# Tuning an antibody Fv against archaeal ribosomal protein S8

Target, archaeal 30S ribosomal protein S8 (residues unprefixed): MLHDPLADAISAVRNAEKAGKRECTIGKNSKMIREVLARMQETGYIEKFEVADTARGGKIKVLLSGKINDCKVIVPRYFVKKDEYEQWEKQFLPASGVGILLVSTSKGLASHRDVRGKLGGALVAYVY

Starting Fv (H: heavy, L: light, each numbered sequentially): VH: DVQLQESGPSLVKPSQTLSLTCSVTGDLSNLGRSSWIRKFPGNRLEYMGYVNFKGMTYYNPSLKSRISITRDTSKNQYYLDLNSVTTEDTATYYCANNGLEYWGQGTLVTVSA VL: DIVLTQSPATLSVTPGNSVSLSCRASQSVDTLFHWYQQKSHESPRLLIKYAGFSVSGIPSRFSGSGSGTDFTLSINSVETEDFGMYFCQQSFSLPYTFGGGTKLEIK

Structure prediction before any mutation:
Amino acid sequence: MLHDPLADAISAVRNAEKAGKRECTIGKNSKMIREVLARMQETGYIEKFEVADTARGGKIKVLLSGKINDCKVIVPRYFVKKDEYEQWEKQFLPASGVGILLVSTSKGLASHRDVRGKLGGALVAYVY
Amino acid sequence: DVQLQESGPSLVKPSQTLSLTCSVTGDLSNLGRSSWIRKFPGNRLEYMGYVNFKGMTYYNPSLKSRISITRDTSKNQYYLDLNSVTTEDTATYYCANNGLEYWGQGTLVTVSA
Amino acid sequence: DIVLTQSPATLSVTPGNSVSLSCRASQSVDTLFHWYQQKSHESPRLLIKYAGFSVSGIPSRFSGSGSGTDFTLSINSVETEDFGMYFCQQSFSLPYTFGGGTKLEIK
Repeated sequence: MLHDPLADAISAVRNAEKAGKRECTIGKNSKMIREVLARMQETGYIEKFEVADTARGGKIKVLLSGKINDCKVIVPRYFVKKDEYEQWEKQFLPASGVGILLVSTSKGLASHRDVRGKLGGALVAYVY
Repeated sequence: DVQLQESGPSLVKPSQTLSLTCSVTGDLSNLGRSSWIRKFPGNRLEYMGYVNFKGMTYYNPSLKSRISITRDTSKNQYYLDLNSVTTEDTATYYCANNGLEYWGQGTLVTVSA
Repeated sequence: DIVLTQSPATLSVTPGNSVSLSCRASQSVDTLFHWYQQKSHESPRLLIKYAGFSVSGIPSRFSGSGSGTDFTLSINSVETEDFGMYFCQQSFSLPYTFGGGTKLEIK
């Protein structure tokens, strides 16, 4: 059985938001999970996140803002050329200018807004 | 794009409350944390805190209980109140948004008797 | 609080030459790290976010690199408009913190 810690983390955030909770805990601490949460934090989709229990690999505590309508990993991780983001926005996001696509690029994780017309990559997740 | 502008008094007396307004215009669809930052003489920058779209706040512990950040969504404004000021609060105050990408012009506030 | 230490404090350069500015964090900030330019009497201008992603409208001569604790801003072929103050900033934990700045000046 394939284990996807990012999918588990994003599901935990989504489920807690849908239940109206102020916070959730993510049991797996990885660089990819932290980078995804950082982009969600920058755009206000979560209030903040912080790493705790570092002696045991760490957990992530997420403070929710109530702004998330939906968030999920994208499977498979479709490759997107630098000028192809519009079709994928239409597929995963509800309206023009609403939400973000997270893209794994050769320079690291970025929001599609930051790399449109500049750099392509693999779609990882969406948030709106 | 988002435009921000600070307004308020340029001179405040010690022990009084410094009150500033940030007015926000332009594309409001992508607003995140509505932040205040100050720059002291000598080029030291300090992140003061934020308020978000639901009214949730964060305040830098260095300001203890002296700081309050509030908003008025009907006016697209947010506010800084800093109580019990001293001359050490003399600084240029900036409002900023969208992960500190958009900044106001800054307003110099001098605290002096 | 996470301390950011910038070096050098002042960097003198002849226009047309390339430079690198350094910033070191007191603990890992992953790539949650950003660079700003501030010219006299202006507000800070975001140049690079998340260590390596330039903001729209920033000239391609500006680039950033690093992860963890050591970060670099590079300016290829410095132009006269580039002189001013440069600040690094971390967004890994609140409060956000800034470096003390590097002044880029004409040699």

All structures and effects here come from comparing computed models, and nothing was measured.

## 1. H:K54R/H:N98Q/L:V29I

H:K54R/H:N98Q/L:V29I is predicted to be strongly favorable for binding. The starting Fv has no reliable docking, whereas this mutant does. In CDR-H2, H:R54 hydrogen-bonds to the backbone of L64 and S65, despite the like-charged R22 nearby. In CDR-H3, H:Q98 reaches the Q41 backbone, while L:I29 makes no lasting contact. Longer polar side chains may help, but the credit can't be divided. All three carry forward.

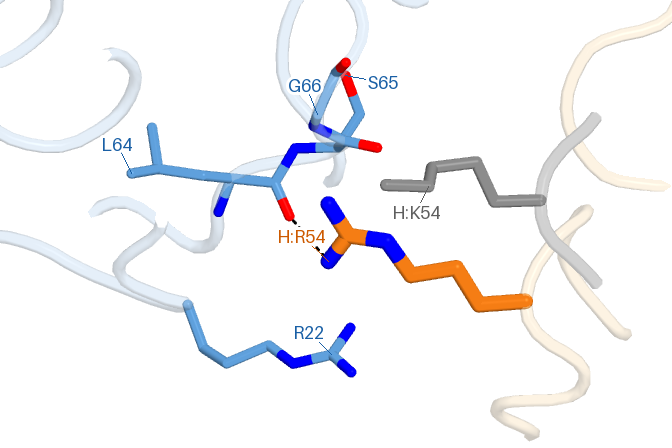
H:K54R beside R22, L64, S65 and G66, with the old side chain gray, the new one orange and target residues blue. Only one of the repeated predictions is pictured each time, with dashes for its possible hydrogen bonds; a bond that most other predictions lack is treated as absent in the text.

## 2. H:R33S/H:Y50R/H:R54L/L:Y50W

When it comes to H:R33S/H:Y50R/H:R54L/L:Y50W, predicted binding gets much worse, and the model can't place the Fv with confidence. The mutations remove the H:R33 salt bridge and H:Y50 hydrogen bond to E47, along with the H:R54 side chain. They also replace L:Y50, which hydrogen-bonds to E42 and the A38 backbone. Any of these losses could matter.

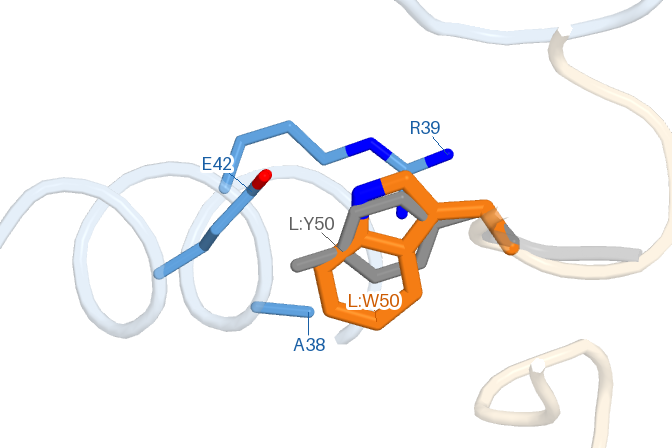
L:Y50W laid onto the earlier pose, with A38, R39 and E42.

## 3. L:D30E/L:Y50W/L:S54A

For the L:D30E/L:Y50W/L:S54A variant, predicted affinity declines sharply, again without dependable docking. In the best design so far, L:D30 forms a salt bridge with R34, and L:S54 only grazes K118. Tryptophan lacks the L:Y50 hydroxyl and may be too bulky against R39 and E42, though it is never tested alone.

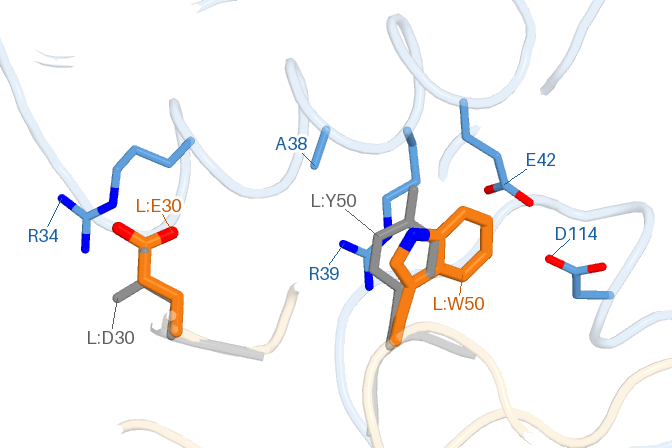
L:Y50W and L:D30E laid onto the earlier pose, with R34, A38, R39, E42 and D114.

## 4. L:G52A/L:Y96W

With L:G52A/L:Y96W in place, predicted binding rises, and both are kept. In CDR-L2, the glycine hardly reaches K107, but alanine's methyl rests against it, plausibly filling a small gap. L:W96 brushes Q41 just as the tyrosine does. Elsewhere, L:S54 gains a backbone hydrogen bond to K118, while H:R54 loses its bond to L64 and H:M56 slips off L63.

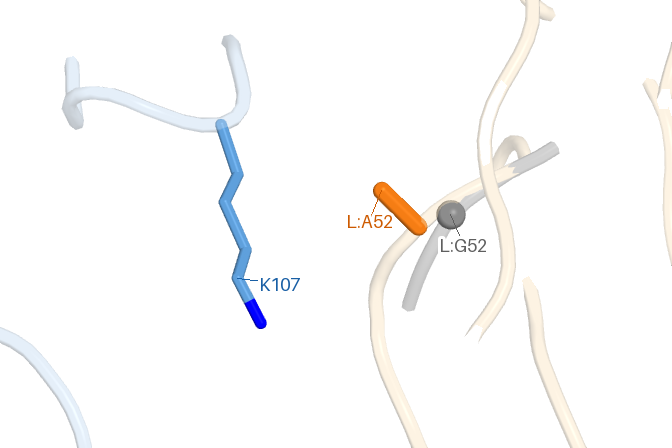
L:G52A next to K107.

## 5. L:T31V/L:S56A

Due to L:T31V/L:S56A, the modelled interaction is badly undermined, leaving no convincing complex. L:T31 in CDR-L1 hydrogen-bonds to E35, and valine has a similar shape but no hydroxyl. That makes it the likelier cause, since L:S56 only skims K118.

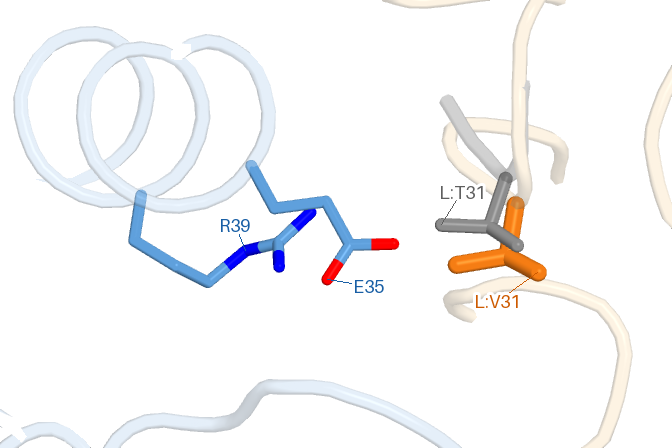
L:T31V with E35 and R39.

## 6. L:D30E

The L:D30E variant is predicted to perform far worse than the best design so far. This mutation alone is enough to lose the docking. Glutamate keeps the charge that pairs with R34, so length seems to matter: one extra methylene may misalign the salt bridge or push the carboxylate toward E35.

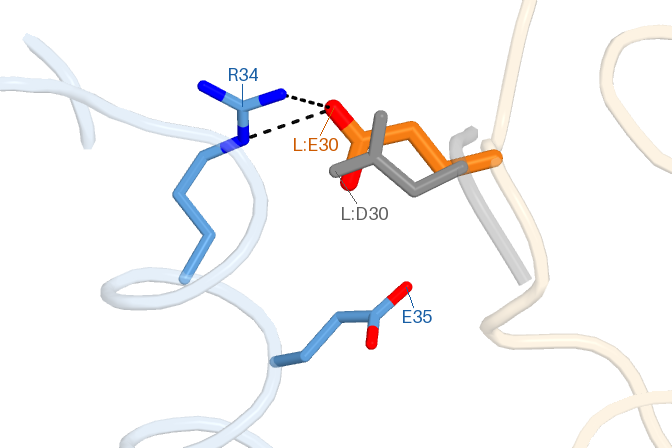
L:D30E with R34 and E35.

## 7. H:R33G/H:Y50F/L:T31D/L:L94F

H:R33G/H:Y50F/L:T31D/L:L94F is computed to be highly unfavorable for binding, and no clear pose emerges. Both heavy-chain mutations remove groups that bond to E47. L:D31 would put a negative charge beside E35, and L:F94 adds bulk where leucine just reaches K48. The individual costs can't be separated.

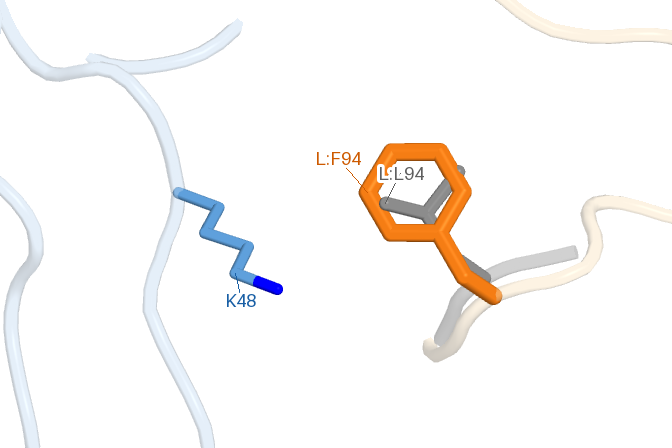
L:L94F laid onto the earlier pose, near K48.

## 8. H:G99S

With H:G99S, predicted binding gets better, and the serine stays. Its contact with E42 is as faint as glycine's, so direct interactions don't explain the gain. H:M56 now packs against L63 and L:F92 against R34, suggesting that a less flexible CDR-H3 may seat the whole Fv better.

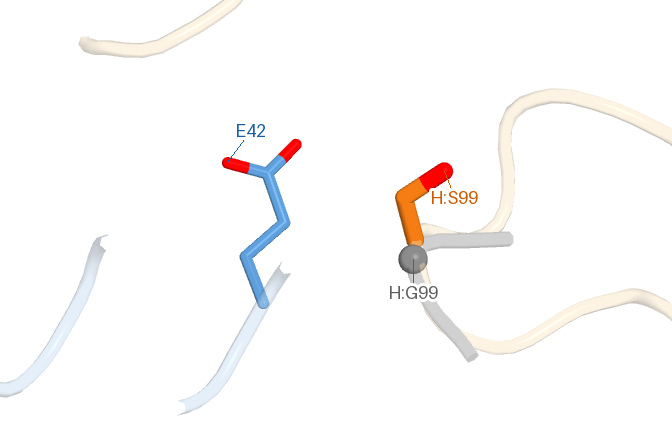
H:G99S next to E42.

## 9. H:F53L/L:F92L

For H:F53L/L:F92L, predicted affinity improves, so both carry forward. Each leucine actually touches less: H:L53 gives up the phenylalanine's packing on K67, and L:L92 only grazes R34 and F49 where the ring lay against R34. L:D30 gains contact with E35, but the contacts offer no clear explanation.

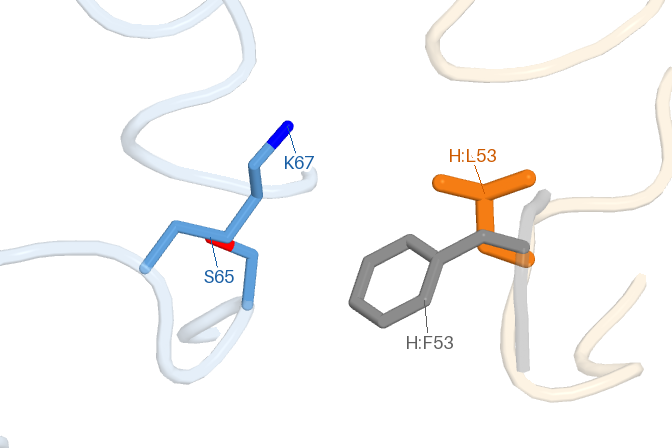
H:F53L with S65 and K67.

## 10. L:K49R/L:Y50M

With L:K49R/L:Y50M in place, predicted binding falls, although the Fv still docks. The framework residue L:K49 forms salt bridges with both E42 and D114, whereas arginine keeps only D114. Methionine covers A38, R39 and E42 but can't supply tyrosine's hydrogen bonds. L:T31 also loses its backbone bond to E35. Packing alone apparently doesn't replace this polar network.

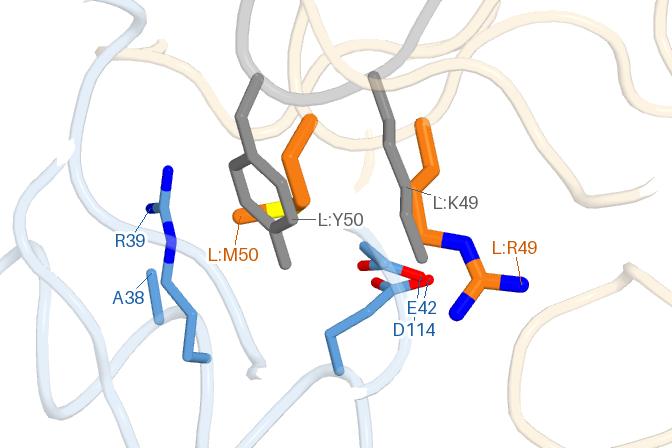
L:Y50M and L:K49R with A38, R39, E42 and D114.

## 11. L:T31A/L:L32I/L:Y50L/L:F53Y

Due to L:T31A/L:L32I/L:Y50L/L:F53Y, the predicted interaction is severely weakened, with no trustworthy pose. The hydroxyls facing E35 and E42 both disappear, and L:L32 changes shape against A38. L:F53, which lies across K107, G108, L109, A110 and V115, gains a hydroxyl. The lost hydrogen bonds are plausible causes, but not proven ones.

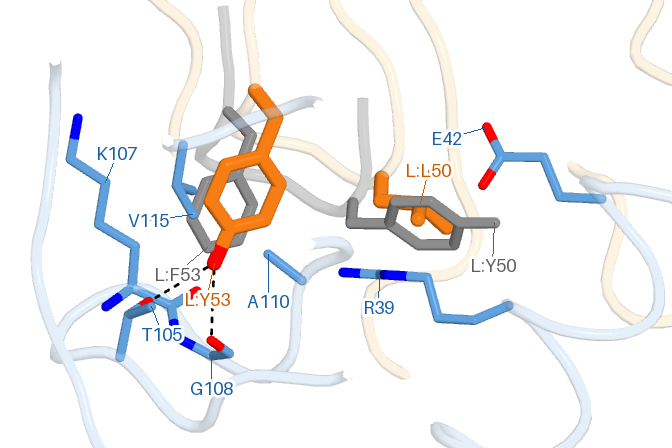
L:F53Y and L:Y50L with R39, E42, T105, K107, G108, A110 and V115.

## 12. L:T31V/L:K49R

The L:T31V/L:K49R variant is expected to bind far worse than the best design so far, and its placement is uncertain. It drops the hydroxyl that bonds to E35 and alters the lysine bridging E42 and D114. Mutant 10 still docks with L:K49R, so suspicion again falls on the valine.

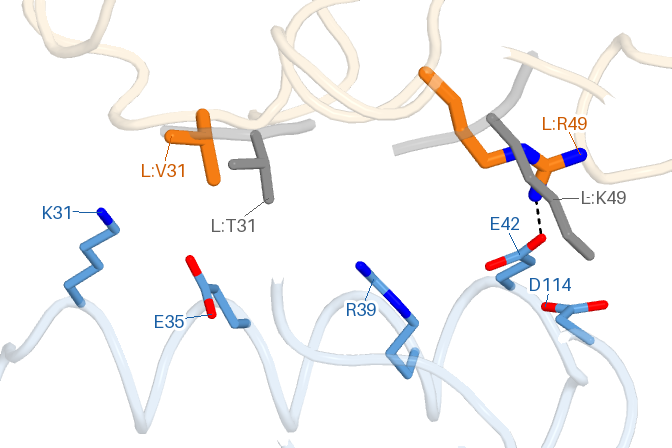
L:K49R and L:T31V with K31, E35, R39, E42 and D114.

## 13. H:Y50F/L:F53Y/L:L94F

H:Y50F/L:F53Y/L:L94F is predicted to be very unfavorable for binding, though it does dock. L:Y53 adds hydrogen bonds to T105 and the backbone of K107, G108 and L109. However, H:F50 loses E47 and leans on K48 instead, L:F94 has no consistent contact, and L:T31 loses its backbone bond to E35. New hydrogen bonds in one place don't guarantee a better interface.

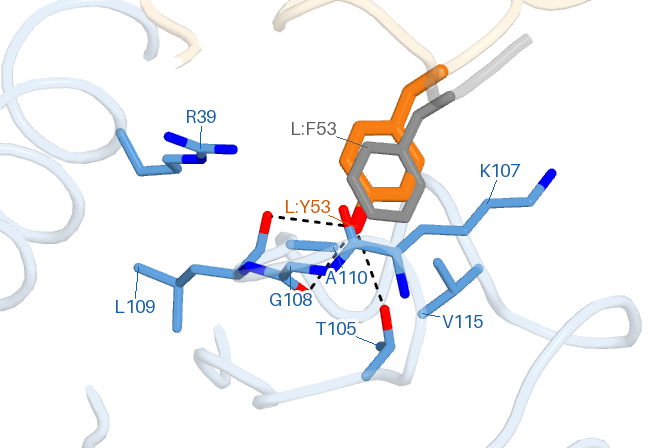
L:F53Y with R39, T105, K107, G108, L109, A110 and V115.

## 14. H:R33K/L:T31L/L:F53G/L:S91P

As for H:R33K/L:T31L/L:F53G/L:S91P, predicted binding gets much worse, and the docking becomes unreliable. H:K33 keeps a positive charge for E47, but leucine can't offer E35 a hydroxyl, and glycine removes the ring covering the K107–V115 patch. Proline may also distort CDR-L3, where L:S91 brushes Q41. No single cause stands out.

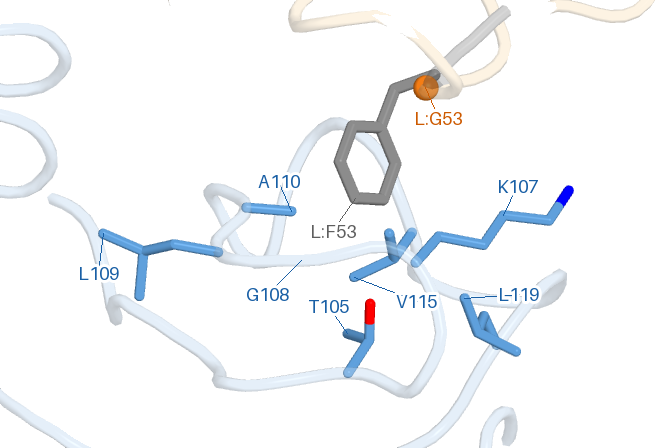
L:F53G laid onto the earlier pose, with T105, K107, G108, L109, A110, V115 and L119.

## 15. H:L31N/L:T31S

For the H:L31N/L:T31S variant, predicted affinity improves, and both mutations are kept. In CDR-H1, asparagine hydrogen-bonds to E47 where leucine has no regular partner. L:S31 preserves both the side-chain and backbone bonds to E35, while L:K49 loses some packing on D114. Serine is the only replacement tried here that retains a hydroxyl, which supports the idea that this group matters.

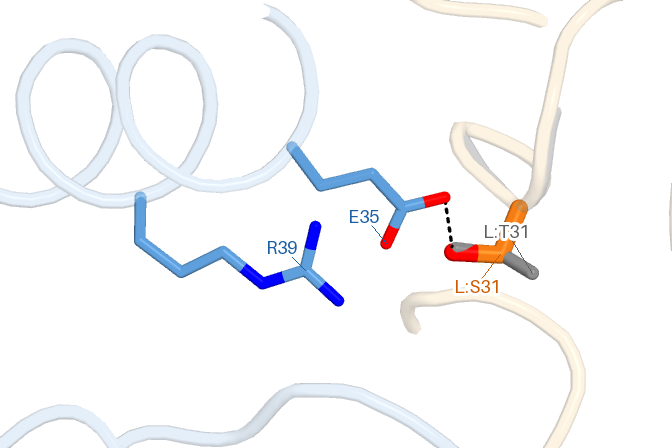
L:T31S with E35 and R39.

## 16. H:R33Q/H:N52S/H:M56N/H:E101R

With H:R33Q/H:N52S/H:M56N/H:E101R in place, predicted binding rises, and all four are kept. H:Q33 gives up the salt bridge to E47 but still bonds to its backbone, so a positive charge isn't essential there. H:S52 keeps asparagine's hydrogen bond to E47 and adds packing, while H:N56 adds a bond that methionine doesn't make. Neither residue at H:101 holds a contact.

Elsewhere, H:N30 bonds to the E42 backbone, H:S99 settles against E42, H:Y50 meets K48, and H:Q98 releases Q41. Neutral donors around E47 may make up for the lost charge pair.

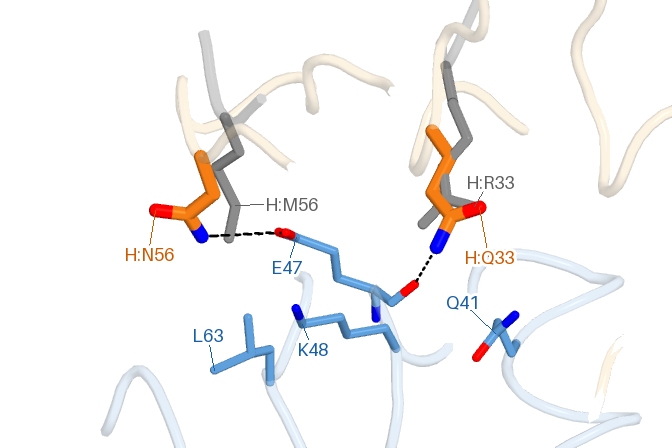
H:R33Q and H:M56N with Q41, E47, K48 and L63.

## What the predictions favor

Mutant 16 is the best overall, with a confidently modelled interface and far better predicted binding than the start.

Final sequence: VH: DVQLQESGPSLVKPSQTLSLTCSVTGDLSNNGQSSWIRKFPGNRLEYMGYVSLRGNTYYNPSLKSRISITRDTSKNQYYLDLNSVTTEDTATYYCANQSLRYWGQGTLVTVSA VL: DIVLTQSPATLSVTPGNSVSLSCRASQSIDSLFHWYQQKSHESPRLLIKYAAFSVSGIPSRFSGSGSGTDFTLSINSVETEDFGMYFCQQSLSLPWTFGGGTKLEIK

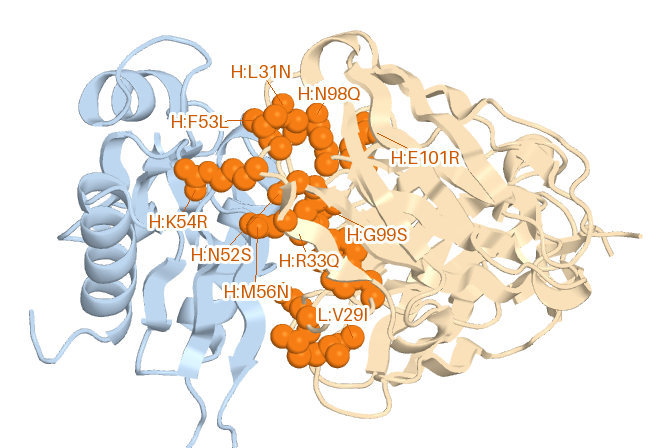
The final complex, with the target pale blue, the binder pale orange and side chains that differ from the start as orange spheres.

On the light chain, the predictions favor precisely sized polar groups along the target helix: aspartate at L:30 for R34, a small hydroxyl at L:31 for E35, tyrosine at L:50 for A38 and E42, and lysine at L:49 for E42 and D114. Nonpolar side chains supply packing, with L:L32 on A38, L:A52 on K107 and L:F53 across the K107–V115 patch.

On the heavy chain, they favor hydrogen-bond donors around E47: H:Q33, H:Y50, H:S52 and H:N56. At the edges, H:R54 bonds to the L64 backbone, and H:N31 ends up bonding to K67. Serine is preferred to glycine at H:99.

Avoid lengthening L:D30, removing the L:31 hydroxyl or replacing either Y50. Only L:D30E and H:G99S are tested alone, so the other preferences are inferred from combined mutations.